# Reading a nanobody interface, swap by swap

A loop tyrosine, with several binder side chains gathered against it, marks this site on a chemokine interleukin-8-like domain-containing protein from Eupercaria. The binder is a nanobody. All structures and binding effects here come from computation, not measurement.

Target: MPFSFHYGLSLMCLIILLTQVCPHCDLPGPRSPAGPIPSCCMTANNATINEPVNACFVHYEHTFPHCKIHAYILRTKNDDRCVDPTAWWLQQRLKKLEARGICCKIL

Starting nanobody: QVQLQESGGGLVQAGGSLRLSCVASGRISSIDSWVWFRQAPGKERKFVAAIRRGSTGYAESVKGRFTISRDNAKNTVHLQMNSLKPEDTAVYYCHSFVLADYAAYWGKGTQVTVSS

The predicted pose of the binder on its target:
């Protein structure tokens, strides 16, 4: 994409929304289906995830009575993985998911 | 370092409205998410609302009454609080996760008091 991250990108996303394709997660709009709401994370770790990821969720501390941590939940074909927000690979992976139209749903 | 400063708290009658703001200052590179928490006296801190990119989320107790929004140009998050109830009385804290630091930052809090 030759446009910068300023408002020019937002305009391009508006045009693409009329064609029902918007890969950018900065704007409200259609998202890839996330599927069922996962169970919240009681723990998380930094283990890498090499499988394809099909959905992303995030919850924060104190969102749930029994799940006290800030965690990302990355859904693979087989399971949901609880990821520490400080995992070194996570932000790069989230950018790759965004490029595929997979945005993290806040629980 | 990043510093967060809340504003807009105060005393309001039940049914009223307040708008909280939190501004980030210092070395601001990339803010991943903004979160509002609140803590009533003698109780644990509770999640209120979050915004990350174009996604928002709310605690069930505030859905439909509170709206979170952000102004990326000003590094500011807002919490519009409508139809306030006495149980909304708390210190409200702004929280931000900053990607460049792999770290979260907290504001000092702003008091909201809702009288019946």
């Amino acid at each position: 994409m030759p446009f910068s991250f300023h408002y020019g990108l937002s305009l391009m996303c508006l045009i693409i929304l009329l064609t029902q394709v918007c890969p950018h997660c900065d704007l409200p709009g259609p998202r890839s289906p996330a599927g069922p709401i996962p169970s919240c994370c009681m723990t998380a770790n930094n283990a890498t995830i090499n499988e394809p990821v099909n959905a992303c969720f995030v919850h924060y501390e104190h969102t749930f009575p029994h799940c006290k941590i800030h965690a990302y939940i990355l859904r693979t074909k087989n399971d949901d993985r609880c990821v520490d927000p400080t995992a070194w690979w996570l932000q790069q992976r989230l950018k790759k998911l965004e490029a595929r139209g997979i945005c993290c749903k806040i629980l | 370092q990043v510093q967060l400063q809340e504003s807009g708290g105060g005393l309001v009658q039940a049914g009223g409205s307040l708008r909280l703001s939190c501004v980030a200052s210092g070395r601001i590179s990339s803010i991943d998410s903004w979160v509002w928490f609140r803590q009533a006296p003698g109780k644990e801190r509770k999640f209120v609302a979050a915004i990350r990119r174009g996604s928002t989320g709310y605690a069930e107790s505030v859905k439909g009454r509170f709206t979170i929004s952000r102004d990326n140009a000003k590094n500011t998050v807002h919490l519009q609080m409508n139809s306030l109830k006495p149980e909304d009385t708390a210190v409200y804290y702004c929280h931000s996760f900053v990607l460049a630091d792999y770290a979260a930052y907290w504001g000092k809090g702003t008091q909201v008091t809702v009288s019946s």

Numbering runs sequentially along each chain, not by an antibody scheme. Every swap is in the binder, and each mutant is compared with the baseline, the best design so far.

## 1. G54->L + Y102->W

Would G54->L + Y102->W be expected to raise or lower binding? Lower it sharply, most likely.

In the baseline, G54 in CDR2 makes a backbone hydrogen bond with target C25, and Y102 in CDR3 rests on target T86. The mutant has no reliable pose. Leucine may disturb a backbone shape that glycine allows, though the larger ring could also be responsible.

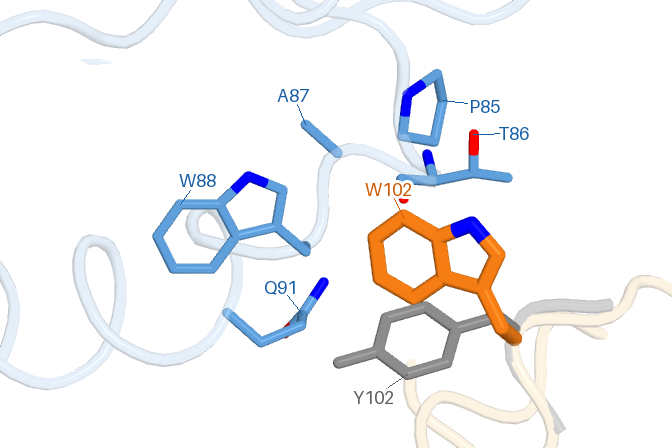
Y102->W overlaid on the baseline pose near target T86 and W88, with the old side chain gray, the new orange and target residues blue. Here and below, any dashes link polar atoms that lie close in one sampled model; the description keeps to bonds found in a majority of the models.

## 2. D32->N + H95->N

Is D32->N + H95->N predicted to be beneficial, detrimental or neutral? Strongly detrimental.

D32 in CDR1 hydrogen-bonds to target Y72, while H95 in CDR3 grazes target E61. Asparagine can also hydrogen-bond, so these contacts do not explain why the pose becomes uncertain.

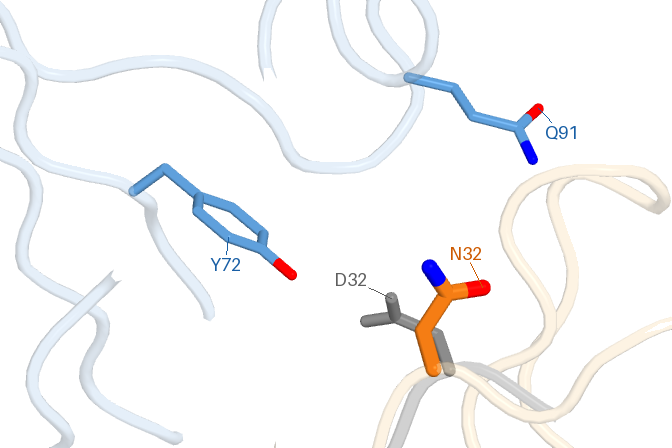
D32->N with target Y72 and Q91.

## 3. L99->G

Would the L99->G mutant bind more weakly than the baseline, or more strongly? Much more weakly, by prediction.

L99 in CDR3 lies against Q91 on a target helix. Glycine removes that side chain and adds flexibility, either of which could explain why no dependable pose remains.

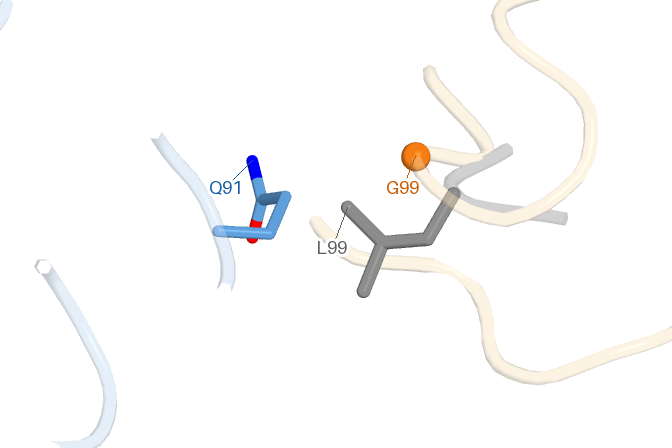
L99->G overlaid on the baseline pose beside target Q91.

## 4. V35->D + R52->G

Should V35->D + R52->G raise or lower predicted binding? Lower it greatly.

V35 in CDR1 sits against target Y60, the loop tyrosine, and R52 in CDR2 touches and hydrogen-bonds to target Y72. The mutant finds no convincing pose. Burying a charge against Y60 may be costly, but stripping the side chain from 52 could also matter.

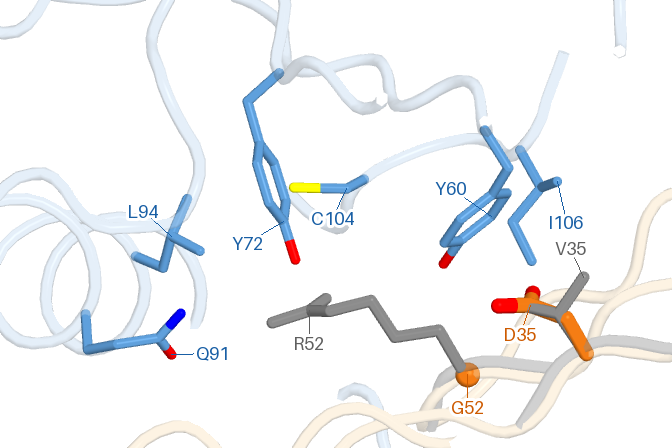
V35->D + R52->G overlaid on the baseline pose near target Y60 and Y72.

## 5. R53->W + S55->R

Which describes the predicted effect of R53->W + S55->R: beneficial, detrimental or neutral? Detrimental, by a wide margin.

In CDR2, R53 forms salt bridges with target D26 and E98, while S55 hydrogen-bonds to the target's C104 backbone and touches its I106. Tryptophan cannot pair with acids, and arginine may crowd serine's place. Either could unsettle the pose, which is now uncertain.

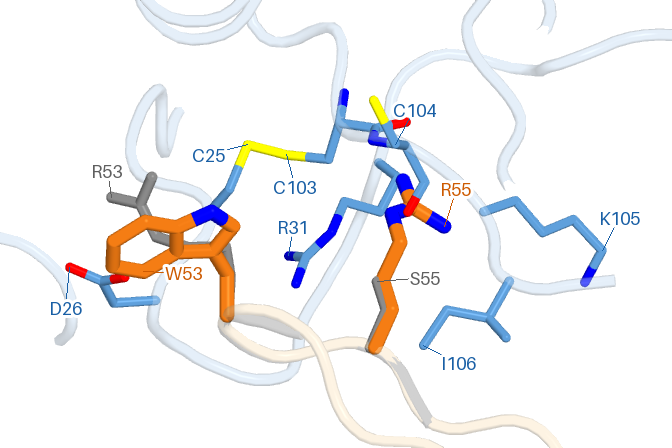
R53->W + S55->R overlaid on the baseline pose near target D26, C104 and I106.

## 6. R52->Y + G54->W

Would the R52->Y + G54->W mutant bind more weakly or more strongly? Far more weakly, the model suggests.

Large rings replace the residues that meet target Y72 and C25, and no trustworthy pose emerges. Position 54 may need to stay small, though again it does not change alone.

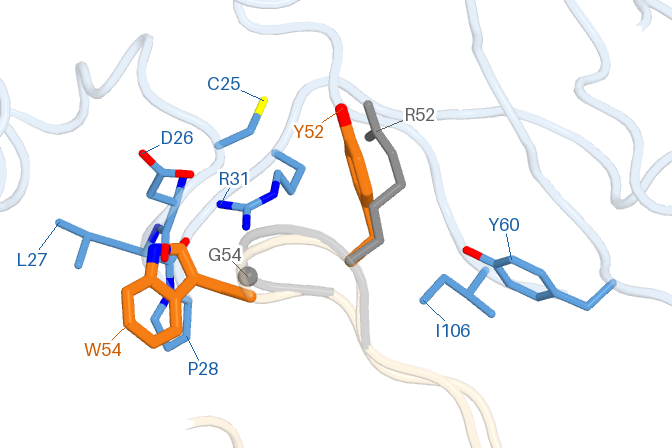
R52->Y + G54->W overlaid on the baseline pose near target C25 and Y60.

## 7. S55->R + T56->S

Would S55->R + T56->S be expected to raise or lower binding? Lower it substantially.

T56 in CDR2 only brushes target I106, and serine is a modest change. The pose again becomes unreliable with S55->R present, which suggests, without proving, that arginine fits poorly beside target C104.

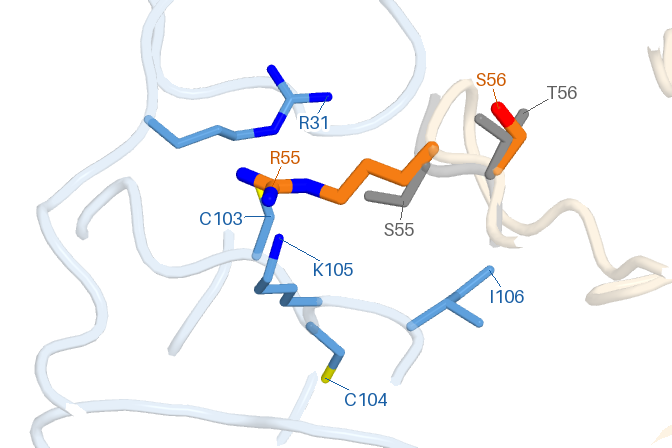
S55->R + T56->S overlaid on the baseline pose near target C104 and I106.

## 8. R52->E + G57->R

Is R52->E + G57->R beneficial, detrimental or neutral in the model? Heavily detrimental.

The charge reverses beside target Y72, and a long side chain appears where G57 in CDR2 skims target I106. Both put charge near largely nonpolar surface, but without a credible pose neither can be singled out.

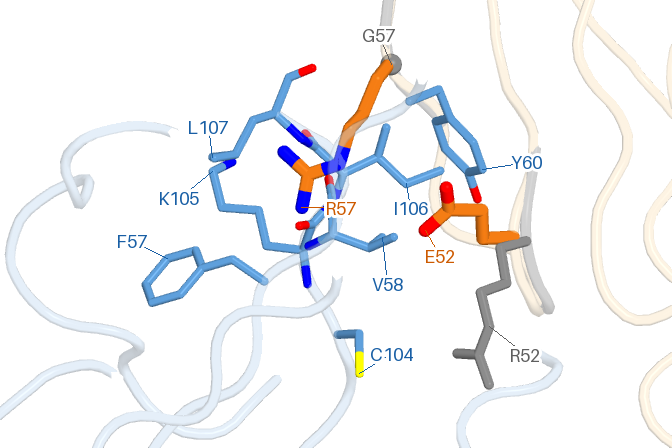
R52->E + G57->R overlaid on the baseline pose near target V58, Y60 and I106.

## 9. S33->T + R53->K

Would the S33->T + R53->K mutant bind more weakly or more strongly? Much more weakly, according to the prediction.

Both swaps are conservative, yet the pose is uncertain. Threonine adds a branch where S33 in CDR1 meets target Y60. Lysine keeps the charge but may not span target D26 and E98 as arginine's broader tip does.

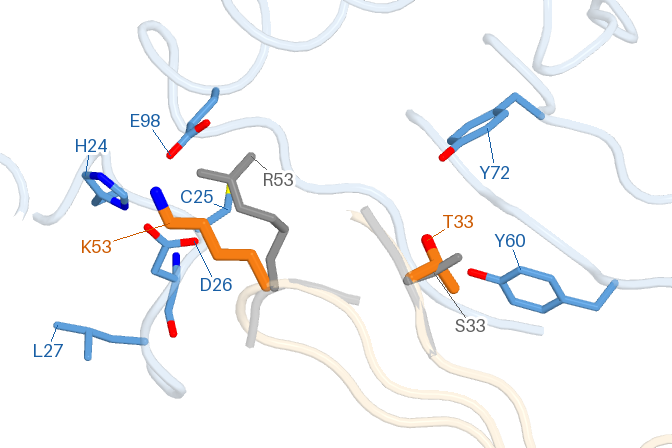
S33->T + R53->K overlaid on the baseline pose near target D26, Y60 and E98.

## 10. S33->R + V35->I

Should S33->R + V35->I raise or lower predicted binding? Lower it steeply.

Both original residues lie against target Y60, and both replacements are larger. No reliable pose survives, perhaps because space around the ring is limited.

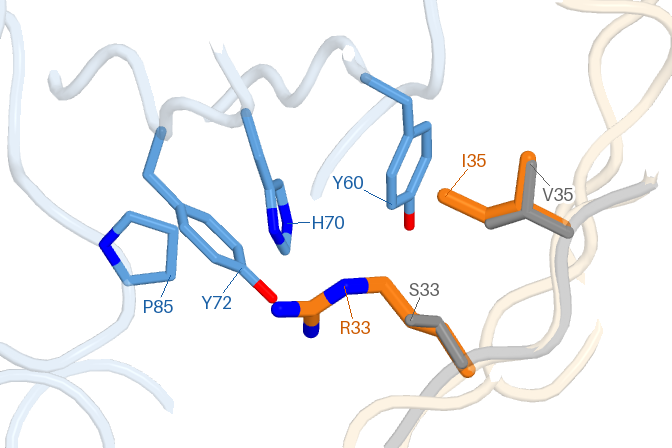
S33->R + V35->I overlaid on the baseline pose near target Y60.

## 11. R52->L

Is R52->L predicted to be beneficial, detrimental or neutral? Beneficial.

Arginine's hydrogen bond and packing with target Y72 give way to leucine's contact with target I106. A medium-sized nonpolar side chain apparently suits this spot, and the old hydrogen bond is dispensable. Glycine, tyrosine and glutamate came with other swaps, so they offer no clean comparison. This mutant becomes the baseline.

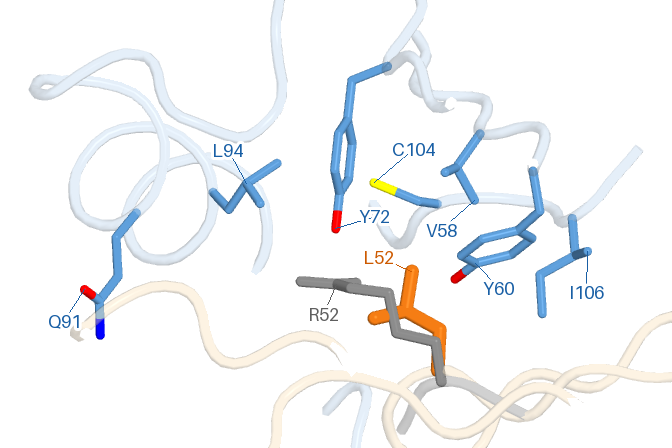
R52->L with target Y60, Y72 and I106.

## 12. R53->N + F97->W

Would the R53->N + F97->W mutant bind more weakly or more strongly? Far more weakly, by prediction.

Asparagine cannot form salt bridges with target D26 and E98. Tryptophan may also overfill the place where F97 in CDR3 meets target H70 and P85. The pose is too uncertain to tell.

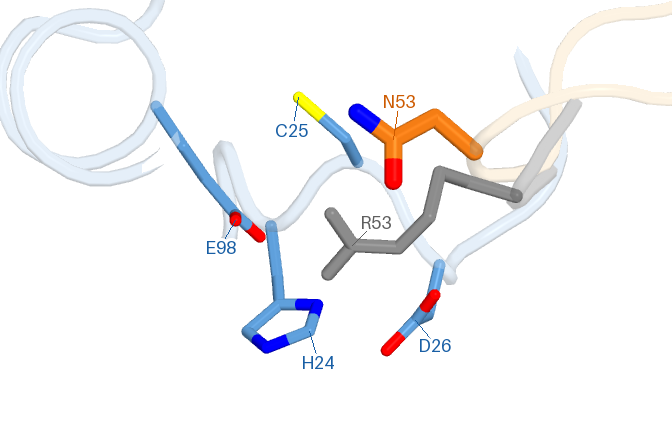
R53->N overlaid on the baseline pose near target D26 and E98.

## 13. S33->D + A100->S

Would S33->D + A100->S be expected to raise or lower binding? Raise it greatly, most likely.

S33 in this baseline both touches and hydrogen-bonds to target Y60, and aspartate does the same. Position 100 in CDR3 grazes target Q91 before and after, while binder L99 gains contact with target P85. A carboxylate may accept the tyrosine's hydrogen bond better, but neither swap can claim the credit alone. Both join the baseline.

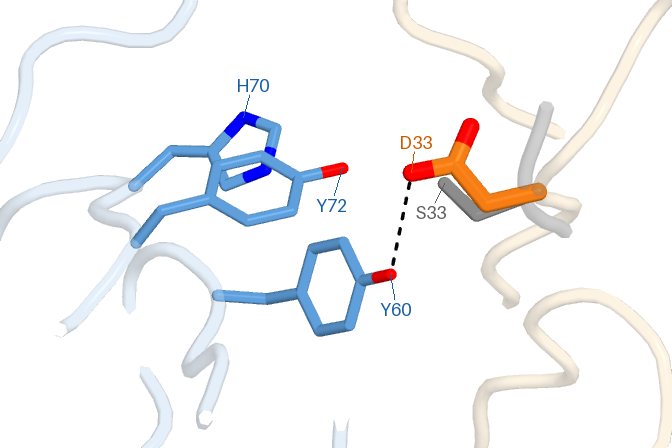
S33->D with target Y60, H70 and Y72.

## 14. I51->N + S100->I

Which describes the predicted effect of I51->N + S100->I: beneficial, detrimental or neutral? Markedly detrimental.

Position 51 in CDR2 still brushes target I106, but position 100 loses its light touch on target Q91. Binder G54 also loses its backbone hydrogen bond with target C25, so replacing the nonpolar I51 may shift CDR2.

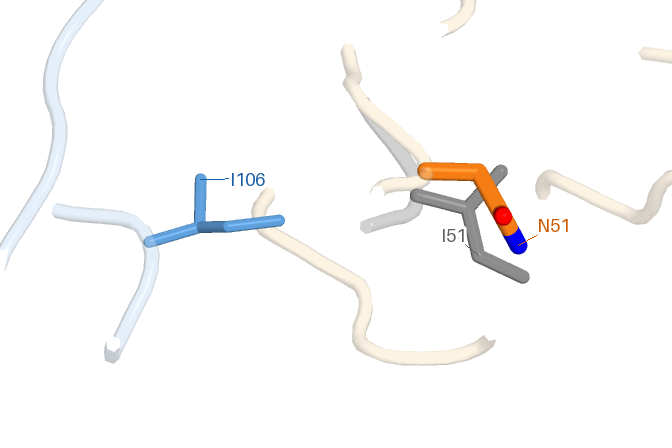
I51->N beside target I106.

## 15. Y102->H

Would the Y102->H mutant bind more weakly or more strongly? Probably neither; the predictions are roughly equal.

Y102 now rests on target T86 and W88. Histidine trades that packing for a hydrogen bond to the T86 backbone, apparently an even exchange. The baseline keeps tyrosine.

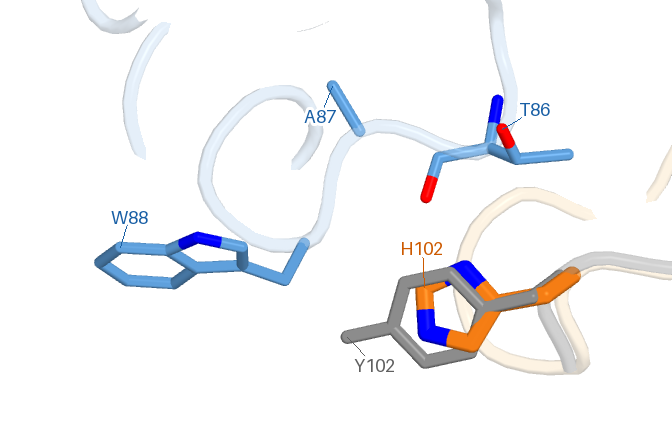
Y102->H with target T86, A87 and W88.

## 16. V35->T + S100->A

Should V35->T + S100->A raise or lower predicted binding? Lower it sharply.

Threonine puts a hydroxyl where valine meets target Y60, and the pose becomes unreliable. Alanine near target Q91 was compatible with earlier baselines, which points toward position 35, although undoing A100->S may contribute.

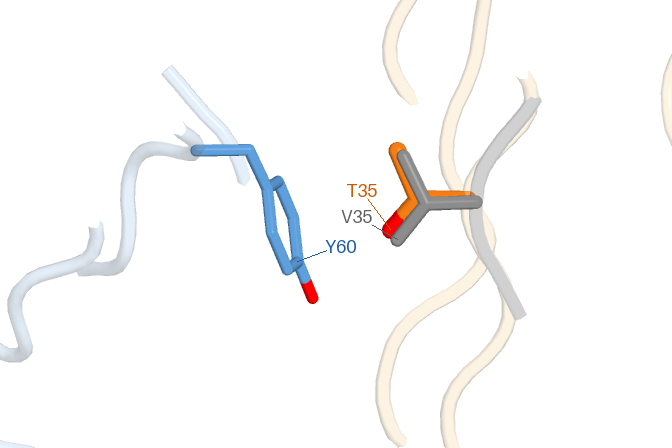
V35->T overlaid on the baseline pose beside target Y60.

## 17. D33->L

Is D33->L predicted to be beneficial, detrimental or neutral? Strongly detrimental.

Leucine is close to aspartate in size but cannot hydrogen-bond to target Y60, and no dependable pose remains. This lone swap suggests that position 33 needs suitable polarity as well as fit.

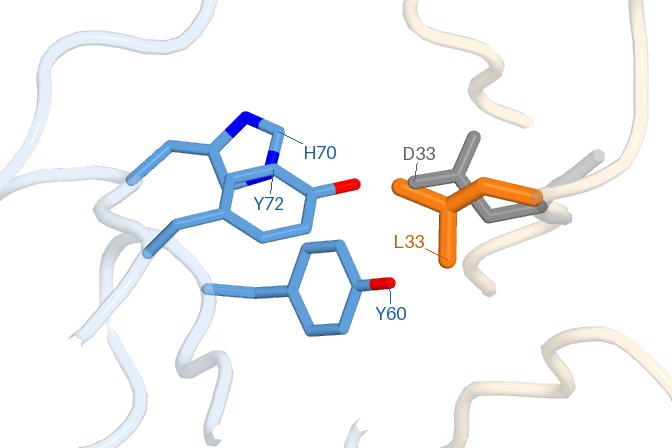
D33->L overlaid on the baseline pose near target Y60, H70 and Y72.

## What the target wants

The best design is mutant 13, carrying S33->D + R52->L + A100->S. It has a confidently modelled interface and is predicted to bind far better than the start.

Final nanobody: QVQLQESGGGLVQAGGSLRLSCVASGRISSIDDWVWFRQAPGKERKFVAAILRGSTGYAESVKGRFTISRDNAKNTVHLQMNSLKPEDTAVYYCHSFVLSDYAAYWGKGTQVTVSS

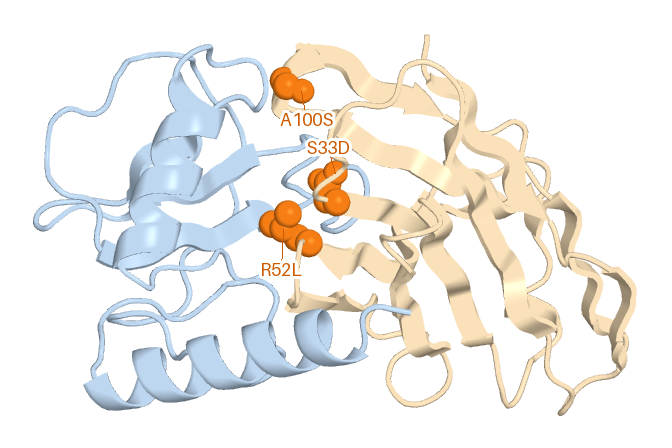
The final complex, with the target pale blue, the binder pale orange and side chains changed from the start as orange spheres.

Around target Y60, the predictions favor a compact hydrogen-bond acceptor, binder D33, alongside nonpolar packing from V35, F47 and A50. Binder F37 and R45, never varied, meet the same loop at target H62.

In CDR2, they favor leucine at 52 against target I106, arginine at 53 for target D26 and E98, and glycine at 54 for the backbone bond with target C25. In CDR3, they favor F97 and L99 over target P85, with L99 also reaching target Q91. Position 102 accepts tyrosine or histidine beside target T86.

The clearest swaps to avoid are leucine at 33 and glycine at 99. Paired swaps also caution, less decisively, against polar or larger residues at 35, asparagine at 51, replacing R53, and bulk at 54 or 55.